Mutating a nanobody against the helper ATPase IstB

The target was the IS21-like element helper ATPase IstB from Actinomycetes, possibly a single domain of it: SGARFPAVKTLEDFNFDHLPGLRRDVIAHLATSTWIAKSDNVILLGPPGVGKTHLAIALGIKAAHNAYPVLFDTATGRATRLTEAHTTGRLVSELKRLRRYRLIIIDEIGYLPFDSDTANLFFQLIASRYEQGSILITSNMPFGRWGEVFADDVVAAALIDRLVHHAEVITIDGDSYRTKTRRQLVNADQ

The starting nanobody, numbered sequentially along its chain, was: QVQLQESGGGLVQAGGSLRLSCAASGRSVSDFSMGWFRKAPGKEREFVAAINKRDGKIYYADSVKGRFAFSRDNAKNTVYLQMNSLKPEDTAVYYCVAVEKYYNSYNDDWYYQYWGQGTQVTVSS

Co-folded model of the target and the binder:
Amino acid sequence: SGARFPAVKTLEDFNFDHLPGLRRDVIAHLATSTWIAKSDNVILLGPPGVGKTHLAIALGIKAAHNAYPVLFDTATGRATRLTEAHTTGRLVSELKRLRRYRLIIIDEIGYLPFDSDTANLFFQLIASRYEQGSILITSNMPFGRWGEVFADDVVAAALIDRLVHHAEVITIDGDSYRTKTRRQLVNADQ
Amino acid sequence: QVQLQESGGGLVQAGGSLRLSCAASGRSVSDFSMGWFRKAPGKEREFVAAINKRDGKIYYADSVKGRFAFSRDNAKNTVYLQMNSLKPEDTAVYYCVAVEKYYNSYNDDWYYQYWGQGTQVTVSS
């Protein structure tokens, strides 16, 4: 009831034939919502029109069927709500209210860039949910360009690090499908 | 590779001031977007301030805006965080970070972060 999906789009309605590189077994695993139970995140990356929003909504519907409270927002809509809460002195209570949702879906990161104040509010949202609740993000921007979205590379790097620490990153590019964990990408440590 | 060394932390009474320094070696601070984060016990690491490499614009967390000032001295290869009107909630280990883009071995864009070891700031009431 509180999910606010913009449309009813199920996995059964999704046309996997147009994305042959997308592995159905990975999507079927995500549909079990076991990642939500662990407070893991999911990030769907890829060009416009490959079905990221459909998949996000469909996974959200499965999570709701598995009795998880789910909230769907566009990135610009969530930015507006966080900014309104901040300017009216209600940011702390808004972040607390958002904790009741085991899954928050943020669609279309990168559609419009954010100013630095908005970027910091997103960072606070992501930090507040770290190991406490799941976020599903869709974006048409590769991670290396998120500095263009979040005002600067320092905030973007820190935000990405928090997001992917416990995450499944799925890149859909029409030629291939890739799934990565934070540690598989590299731990180029000392 | 860049190595970062923070200094300037210590004990200060509420309302006081401290200036943190982050000296870089190996590479120039002008090659990176530079920033400060802090970590208090029982809290998540949080963003404090950063300078955008591309346009030099400086960004602050709301909790420190108007009280802290970030600056960079390229000749000394050092960035600073001037902290005024300090409050007990500013108590934390402060970390300097340098950020650049890097392509990993899987041909994906990625940010690479170089962190200092931190300097303790304690604000007594």

All structures and binding effects described here came from computational prediction, not from measurement.

Round 1 made Y111K in the binder's CDR3, and predicted binding was much weaker than for the starting design, the first template. Tyr111 had rested against target Gly144, Asp153, Ala156, Ala157 and Ile160, with hydrogen bonds to Asp153 and the Gly147 backbone. The lysine variant could not be placed reliably on the target. A slender, charged chain probably could not cover this largely nonpolar patch as a ring did.

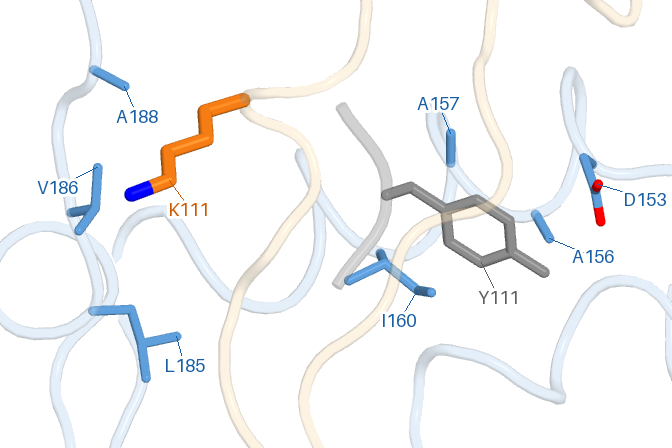
Y111K laid onto the template's pose near target Asp153, Ala157 and Ile160, with the old side chain gray, the new one orange and target residues blue. The close-ups each come from a single predicted structure, whose polar contacts are dashed; the text counts only contacts that most of the models share.

In round 2, Q113F, also in CDR3, gave a poorer predicted binder. Gln113 had lain against target Ala157, whereas the phenylalanine variant had no dependable binding arrangement. A rigid aromatic ring may have been too bulky beside the target helix.

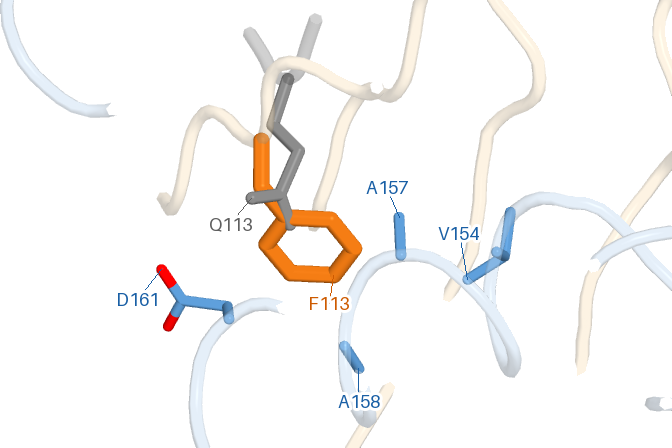
Q113F beside target Ala157, Ala158 and Asp161.

Round 3 tried Y111R, which was predicted to be strongly deleterious. No trustworthy complex emerged to replace the one in which tyrosine had covered target Ala157 and Ile160. Arginine could in principle pair with target Asp153, but that apparently did not compensate for losing the ring.

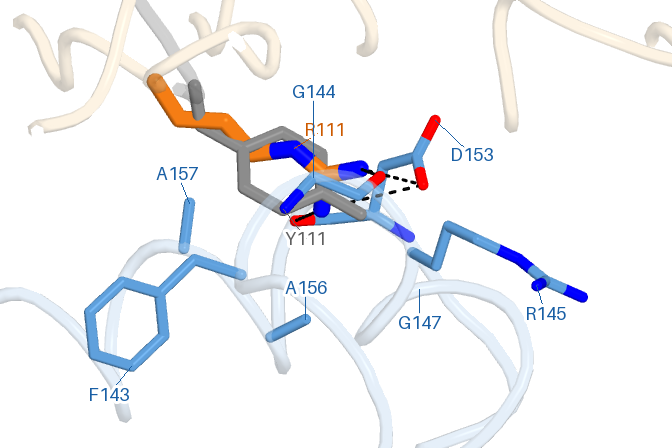
Y111R near target Gly144, Asp153 and Ala157.

Round 4 combined Y103K and N107G in CDR3, and predicted binding improved, making this variant the template. Neither position touched the target consistently before or after. Their neighbors did gain contacts with the target's C-terminal tail: binder Tyr102 hydrogen-bonded to the Val186 backbone and leaned on Ala188, while binder Asn104 bonded to the Leu185 backbone. Glycine permits backbone angles that other residues resist, so the loop may have settled differently, but neither mutation could be credited alone.

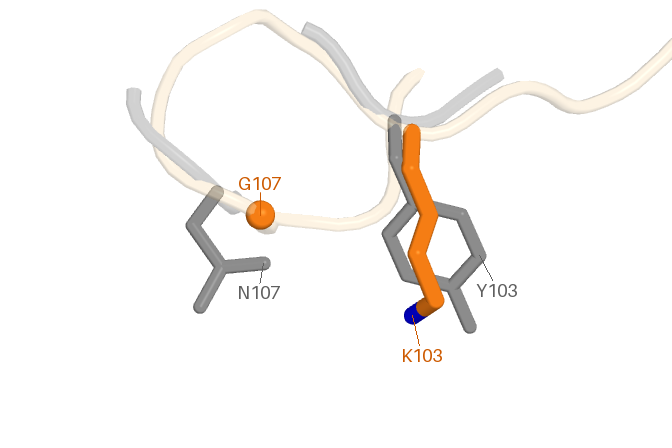
Y103K and N107G, with no target residue close enough to be drawn.

Round 5 repeated Y111R on the new template, and the result was a far poorer predicted binder. Here the tyrosine had hydrogen-bonded to target Asp153 and the backbones of Gly144 and Gly147, while touching Ala157 and Ile160. With arginine, the binding mode again became uncertain, so the changes elsewhere in the loop had not relaxed the demands on this position.

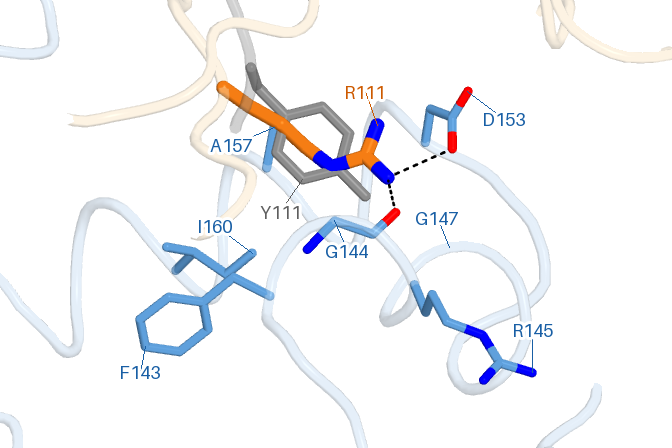
Y111R among target Gly144, Gly147, Asp153 and Ile160.

With A50Y in CDR2, round 6 sharply reduced predicted binding. Binder Ala50 had sat against target Val154, and the tyrosine variant yielded no convincing complex. An alanine in direct contact often marks a place where two surfaces approach closely, and a large ring probably had no room there.

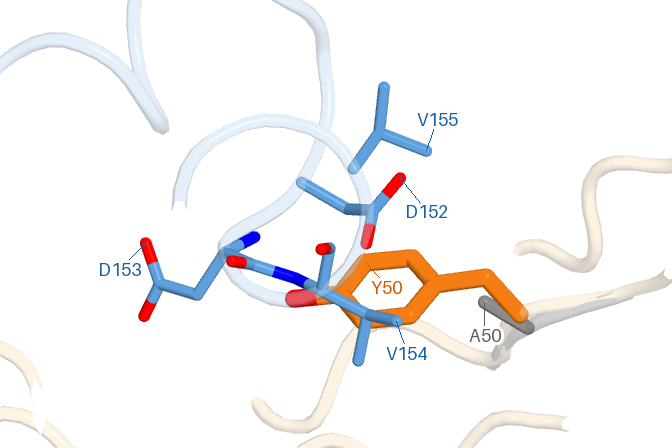
A50Y laid onto the template's pose beside target Val154 and Val155.

Round 7 paired V97L with K101Y in CDR3, and predicted binding was much weaker. Binder Val97 had only grazed target Val154, and the longer leucine made fuller contact. Tyr101 lay against target Gly144 but lacked the hydrogen bond that Lys101 had made to its backbone. Binder Gln113 gained contact with target Asp161, while Tyr102 and Asn104 let go of the tail. Crowding at Val154 or loss of the lysine's bond could have been responsible, and the paired change did not distinguish them.

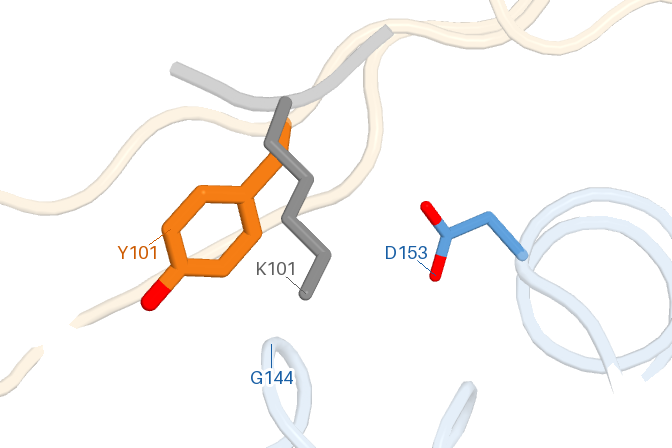
K101Y near target Gly144 and Asp153.

In round 8, S33Y in CDR1 and Y106P in CDR3 were together predicted to be highly deleterious. Binder Ser33 had brushed target Asp153 and Val154, and Tyr106 had rested on target Gln184. The variant had no reliable position on the target. Tyrosine may have overfilled the space at 33, or proline, which restricts the backbone, may have distorted the loop.

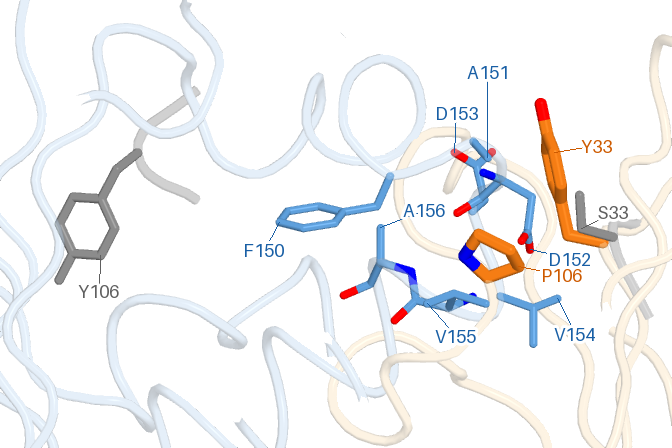
S33Y and Y106P laid onto the template's pose, with target residues Phe150 to Ala156 drawn.

Round 9 introduced W110Q in CDR3 and left predicted binding essentially unchanged. Trp110 had covered a hydrophobic patch of target Phe143, Ile160, Val164, Leu185 and Val186, whereas glutamine hydrogen-bonded to the Gln184 backbone. Binder Glu46 picked up target Gln124, and Tyr111 picked up Ala156, which may have offset the loss. Even so, the contacts did not readily explain why so large a side chain was dispensable. The tail contacts of Tyr102 and Asn104 also vanished, casting doubt on their role in round 4. The template was retained.

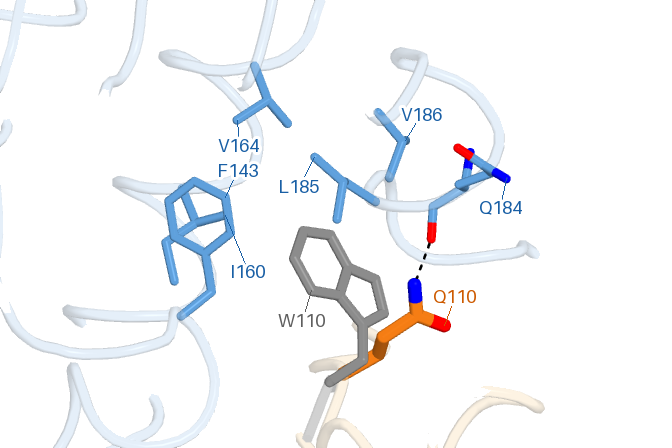
W110Q beside target Phe143, Ile160, Val164 and Leu185.

Round 10 combined S33G with Y111E, and predicted binding fell steeply. No credible complex was obtained, leaving no counterpart to the light touch of Ser33 or the extensive packing of Tyr111. Glutamate would have replaced the ring with a negative charge beside target Asp153. That was a plausible cause, although a contribution from the glycine could not be excluded.

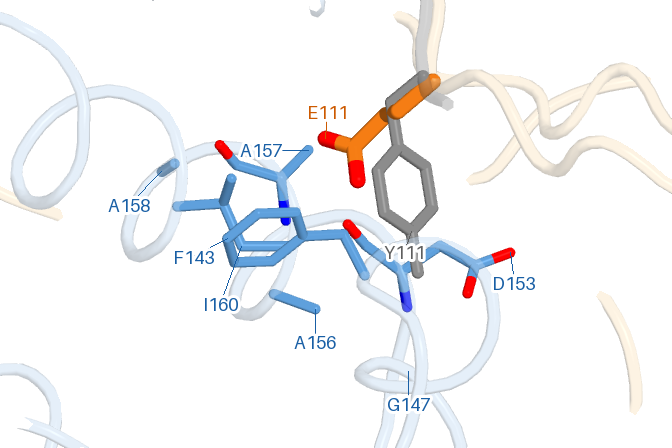
Y111E laid onto the template's pose near target Asp153, Ala157 and Ile160.

Q113R, in round 11, produced a much poorer predicted binder. Arginine kept the glutamine's contact with target Ala157 and added a salt bridge to Asp161, while binder Tyr102 lost its touch on target Ala188. These contacts did not explain the size of the decline. Bringing a charge against a partly nonpolar surface may have cost more in lost hydration than the ion pair returned.

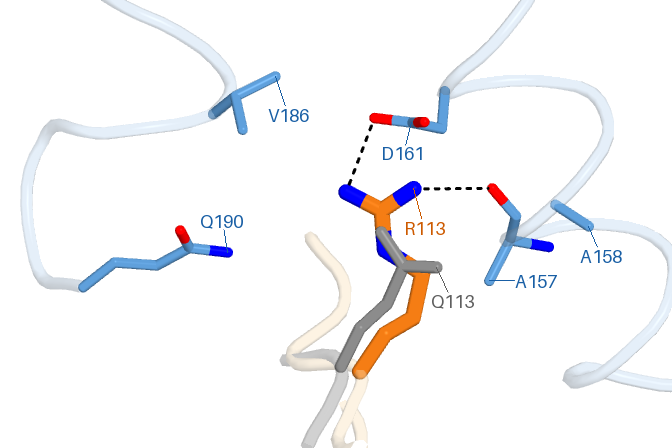
Q113R beside target Ala157, Ala158 and Asp161.

Round 12 made Y102F and Y111F, a pair predicted to be neutral, so the template stayed. Binder Phe102 rested on target Val186 instead of hydrogen-bonding to its backbone, and no longer touched Ala188. Phe111 lost the tyrosine's hydrogen bonds but still covered target Gly144, Asp153, Ala157 and Ile160, along with Ala156. Binder Glu46 also reached target Gln124. Set against the charged replacements, this suggested that the ring at 111 mattered more than its hydroxyl.

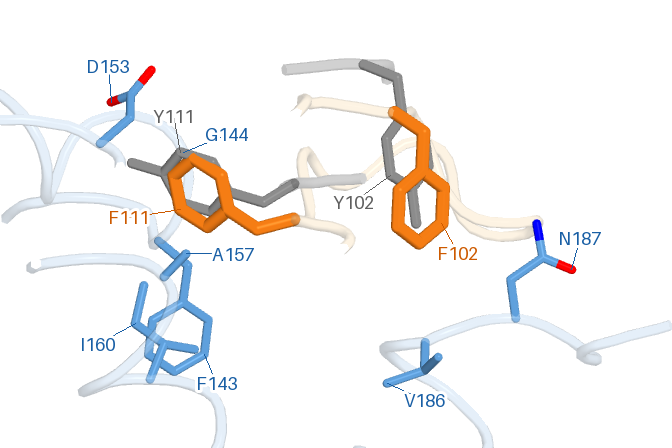
Y102F and Y111F with target Asp153, Ala157, Ile160 and Val186.

In round 13, V99K in CDR3 made predicted binding far weaker. Val99 had nestled against target Asp153, Val154 and Ala157, and the lysine variant could not be docked with any certainty. Despite the nearby aspartate, this spot probably needed a compact nonpolar side chain and could not house a long, charged one.

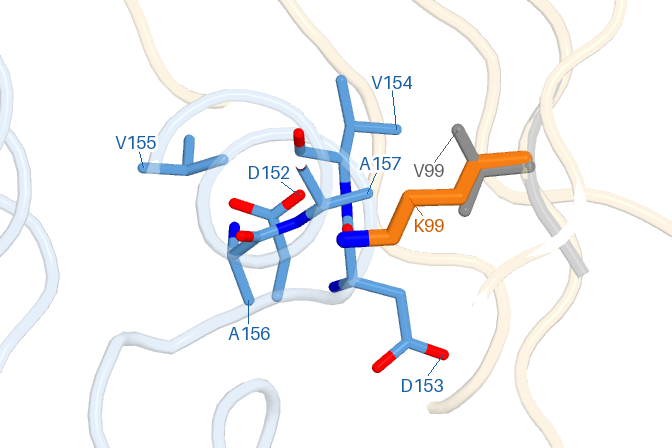
V99K laid onto the template's pose near target Asp153, Val154 and Ala157.

Round 14 joined Y59F in CDR2 with D109S in CDR3; predicted binding stayed about the same, and neither was kept. The ring at 59 remained on target Ser116 and exchanged Asp152 for Val155. Ser109 preserved the aspartate's contact with target Gly144, including a hydrogen bond between the two backbones, which needs no particular side chain. Binder Asn104 and Ser105 engaged target Asp189 in place of the earlier tail contacts, and Tyr111 added Ala156. The tail again appeared to offer interchangeable contacts.

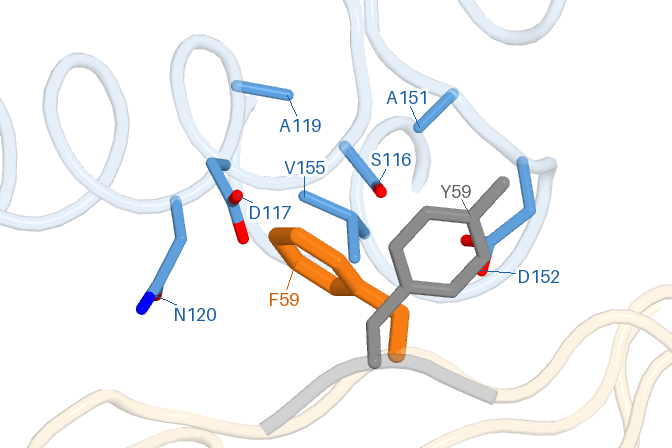
Y59F near target Ser116, Asp152 and Val155.

Round 15 tested D108Y in CDR3, which was predicted to be neutral and was not carried forward. Asp108 had formed a salt bridge with target Lys180, whereas tyrosine found no lasting partner. Binder Asp109 lost its packing against target Gly144, and Tyr111 gained Ala156. The salt bridge apparently contributed little, as is common when water competes for both charges.

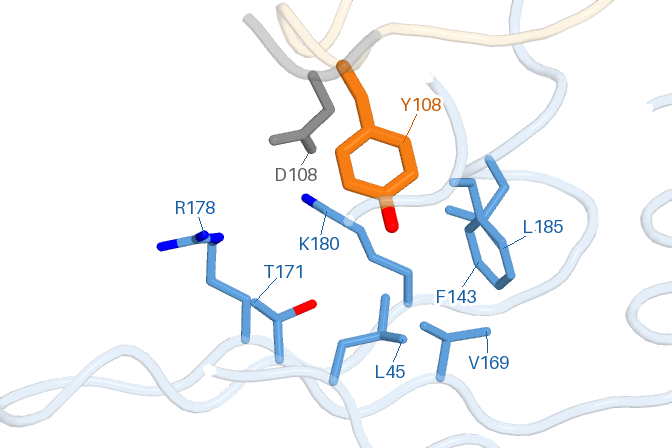
D108Y near target Arg178, Lys180 and Leu185.

Round 16 made Q113L, giving a better predicted binder that became the template. Where glutamine had touched target Ala157, leucine extended across Ala157, Ala158 and Asp161. Binder Glu46 gained target Gln124, while Val99, Tyr102 and Asp109 lost packing against target Asp153, Ala188 and Gly144, respectively. Leucine probably suited the alanine-rich helix face because it offered nonpolar surface without the rigid bulk of phenylalanine or the charge of arginine.

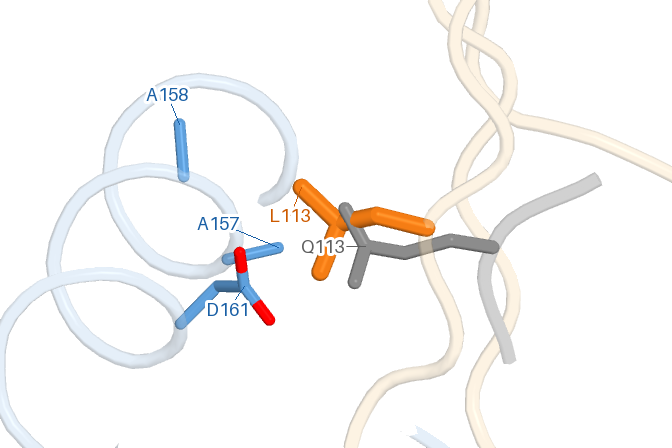
Q113L against target Ala157, Ala158 and Asp161.

In round 17, Y102R and Y112Q in CDR3 left predicted binding much as it was and were not adopted. In this template, Tyr102 only skimmed target Leu185, Val186 and Asn187, and arginine was similarly loose beside Ala188 and Asp189. Tyr112 had no consistent contact, and glutamine just reached target Val186. Binder Arg54 gained a salt bridge to target Asp153, and Tyr111 regained packing on Gly144. Both mutated positions seemed peripheral enough to accept quite different chemistry.

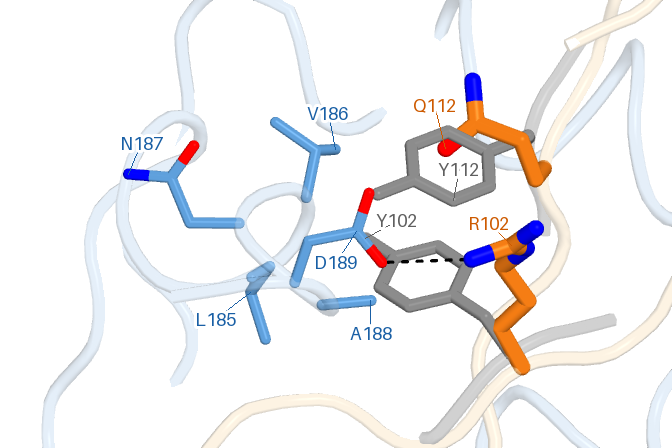
Y102R and Y112Q near target residues Leu185 to Asp189.

Round 18 combined Y106G with Y111E, and predicted binding was greatly reduced. Tyr106 had lain on target Lys180 and Gln184, whereas glycine scarcely reached Arg178 and Lys180. Glu111 kept contact with target Ala157 but lost the tyrosine's packing on Asp153 and Ile160 and its hydrogen bonds to Asp153 and Gly147. Target Asp153 instead formed salt bridges with binder Arg54 and Lys101 and a backbone hydrogen bond with Asn52. These new polar contacts apparently could not make up for the lost rings. The result matched the other charged replacements at 111, though Y106G may have shared the blame.

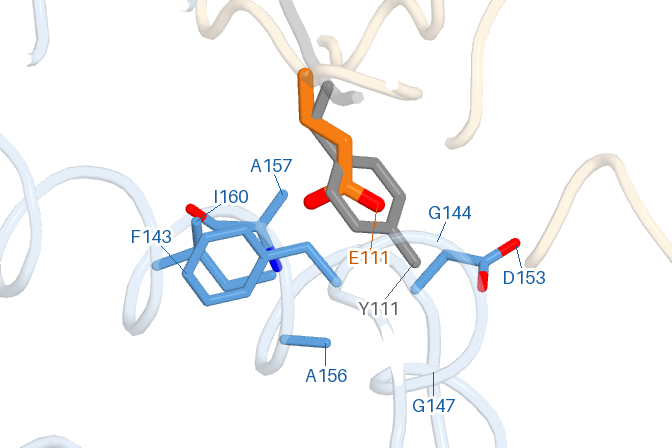
Y111E near target Gly147, Asp153, Ala157 and Ile160.

The best design overall came from round 16 and carried Y103K, N107G and Q113L. It was a far better predicted binder than the starting nanobody, although its modelled interface was only moderately certain.

Its sequence was: QVQLQESGGGLVQAGGSLRLSCAASGRSVSDFSMGWFRKAPGKEREFVAAINKRDGKIYYADSVKGRFAFSRDNAKNTVYLQMNSLKPEDTAVYYCVAVEKYKNSYGDDWYYLYWGQGTQVTVSS

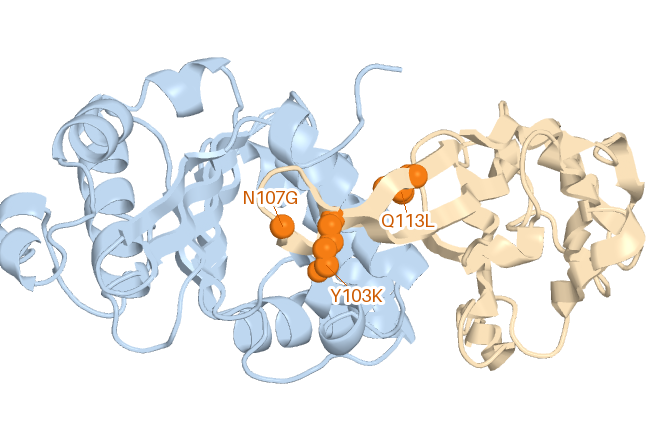
The whole final complex, with the target pale blue, the binder pale orange and side chains that differ from the start as orange spheres.

Overall, the predictions favored close, mostly nonpolar coverage of the target helix from Asp153 to Asp161. They favored an aromatic ring at binder position 111 over Ala157 and Ile160, a compact hydrophobic residue at 99 against Val154 and Ala157, a small residue at 50 against Val154, and leucine at 113 across Ala157 and Ala158. Lys103 and Gly107 were favored as a pair, probably acting indirectly. Binder framework residues Phe37 and Phe47 also covered target Phe123, Val154, Val155 and Ala158 between them, but were never varied. Lys101, bonded to the target Gly144 backbone, was changed only in a deleterious pair, so keeping it was the cautious reading.

Binder positions 59, 102, 108, 109, 110 and 112 tolerated the substitutions tried. The predictions disfavored charged side chains at 99, 111 and 113, even with a target aspartate within reach, and aromatic bulk at 50 and 113. On this target, fitting the helix face appeared to count for more than adding salt bridges or contacts with the tail.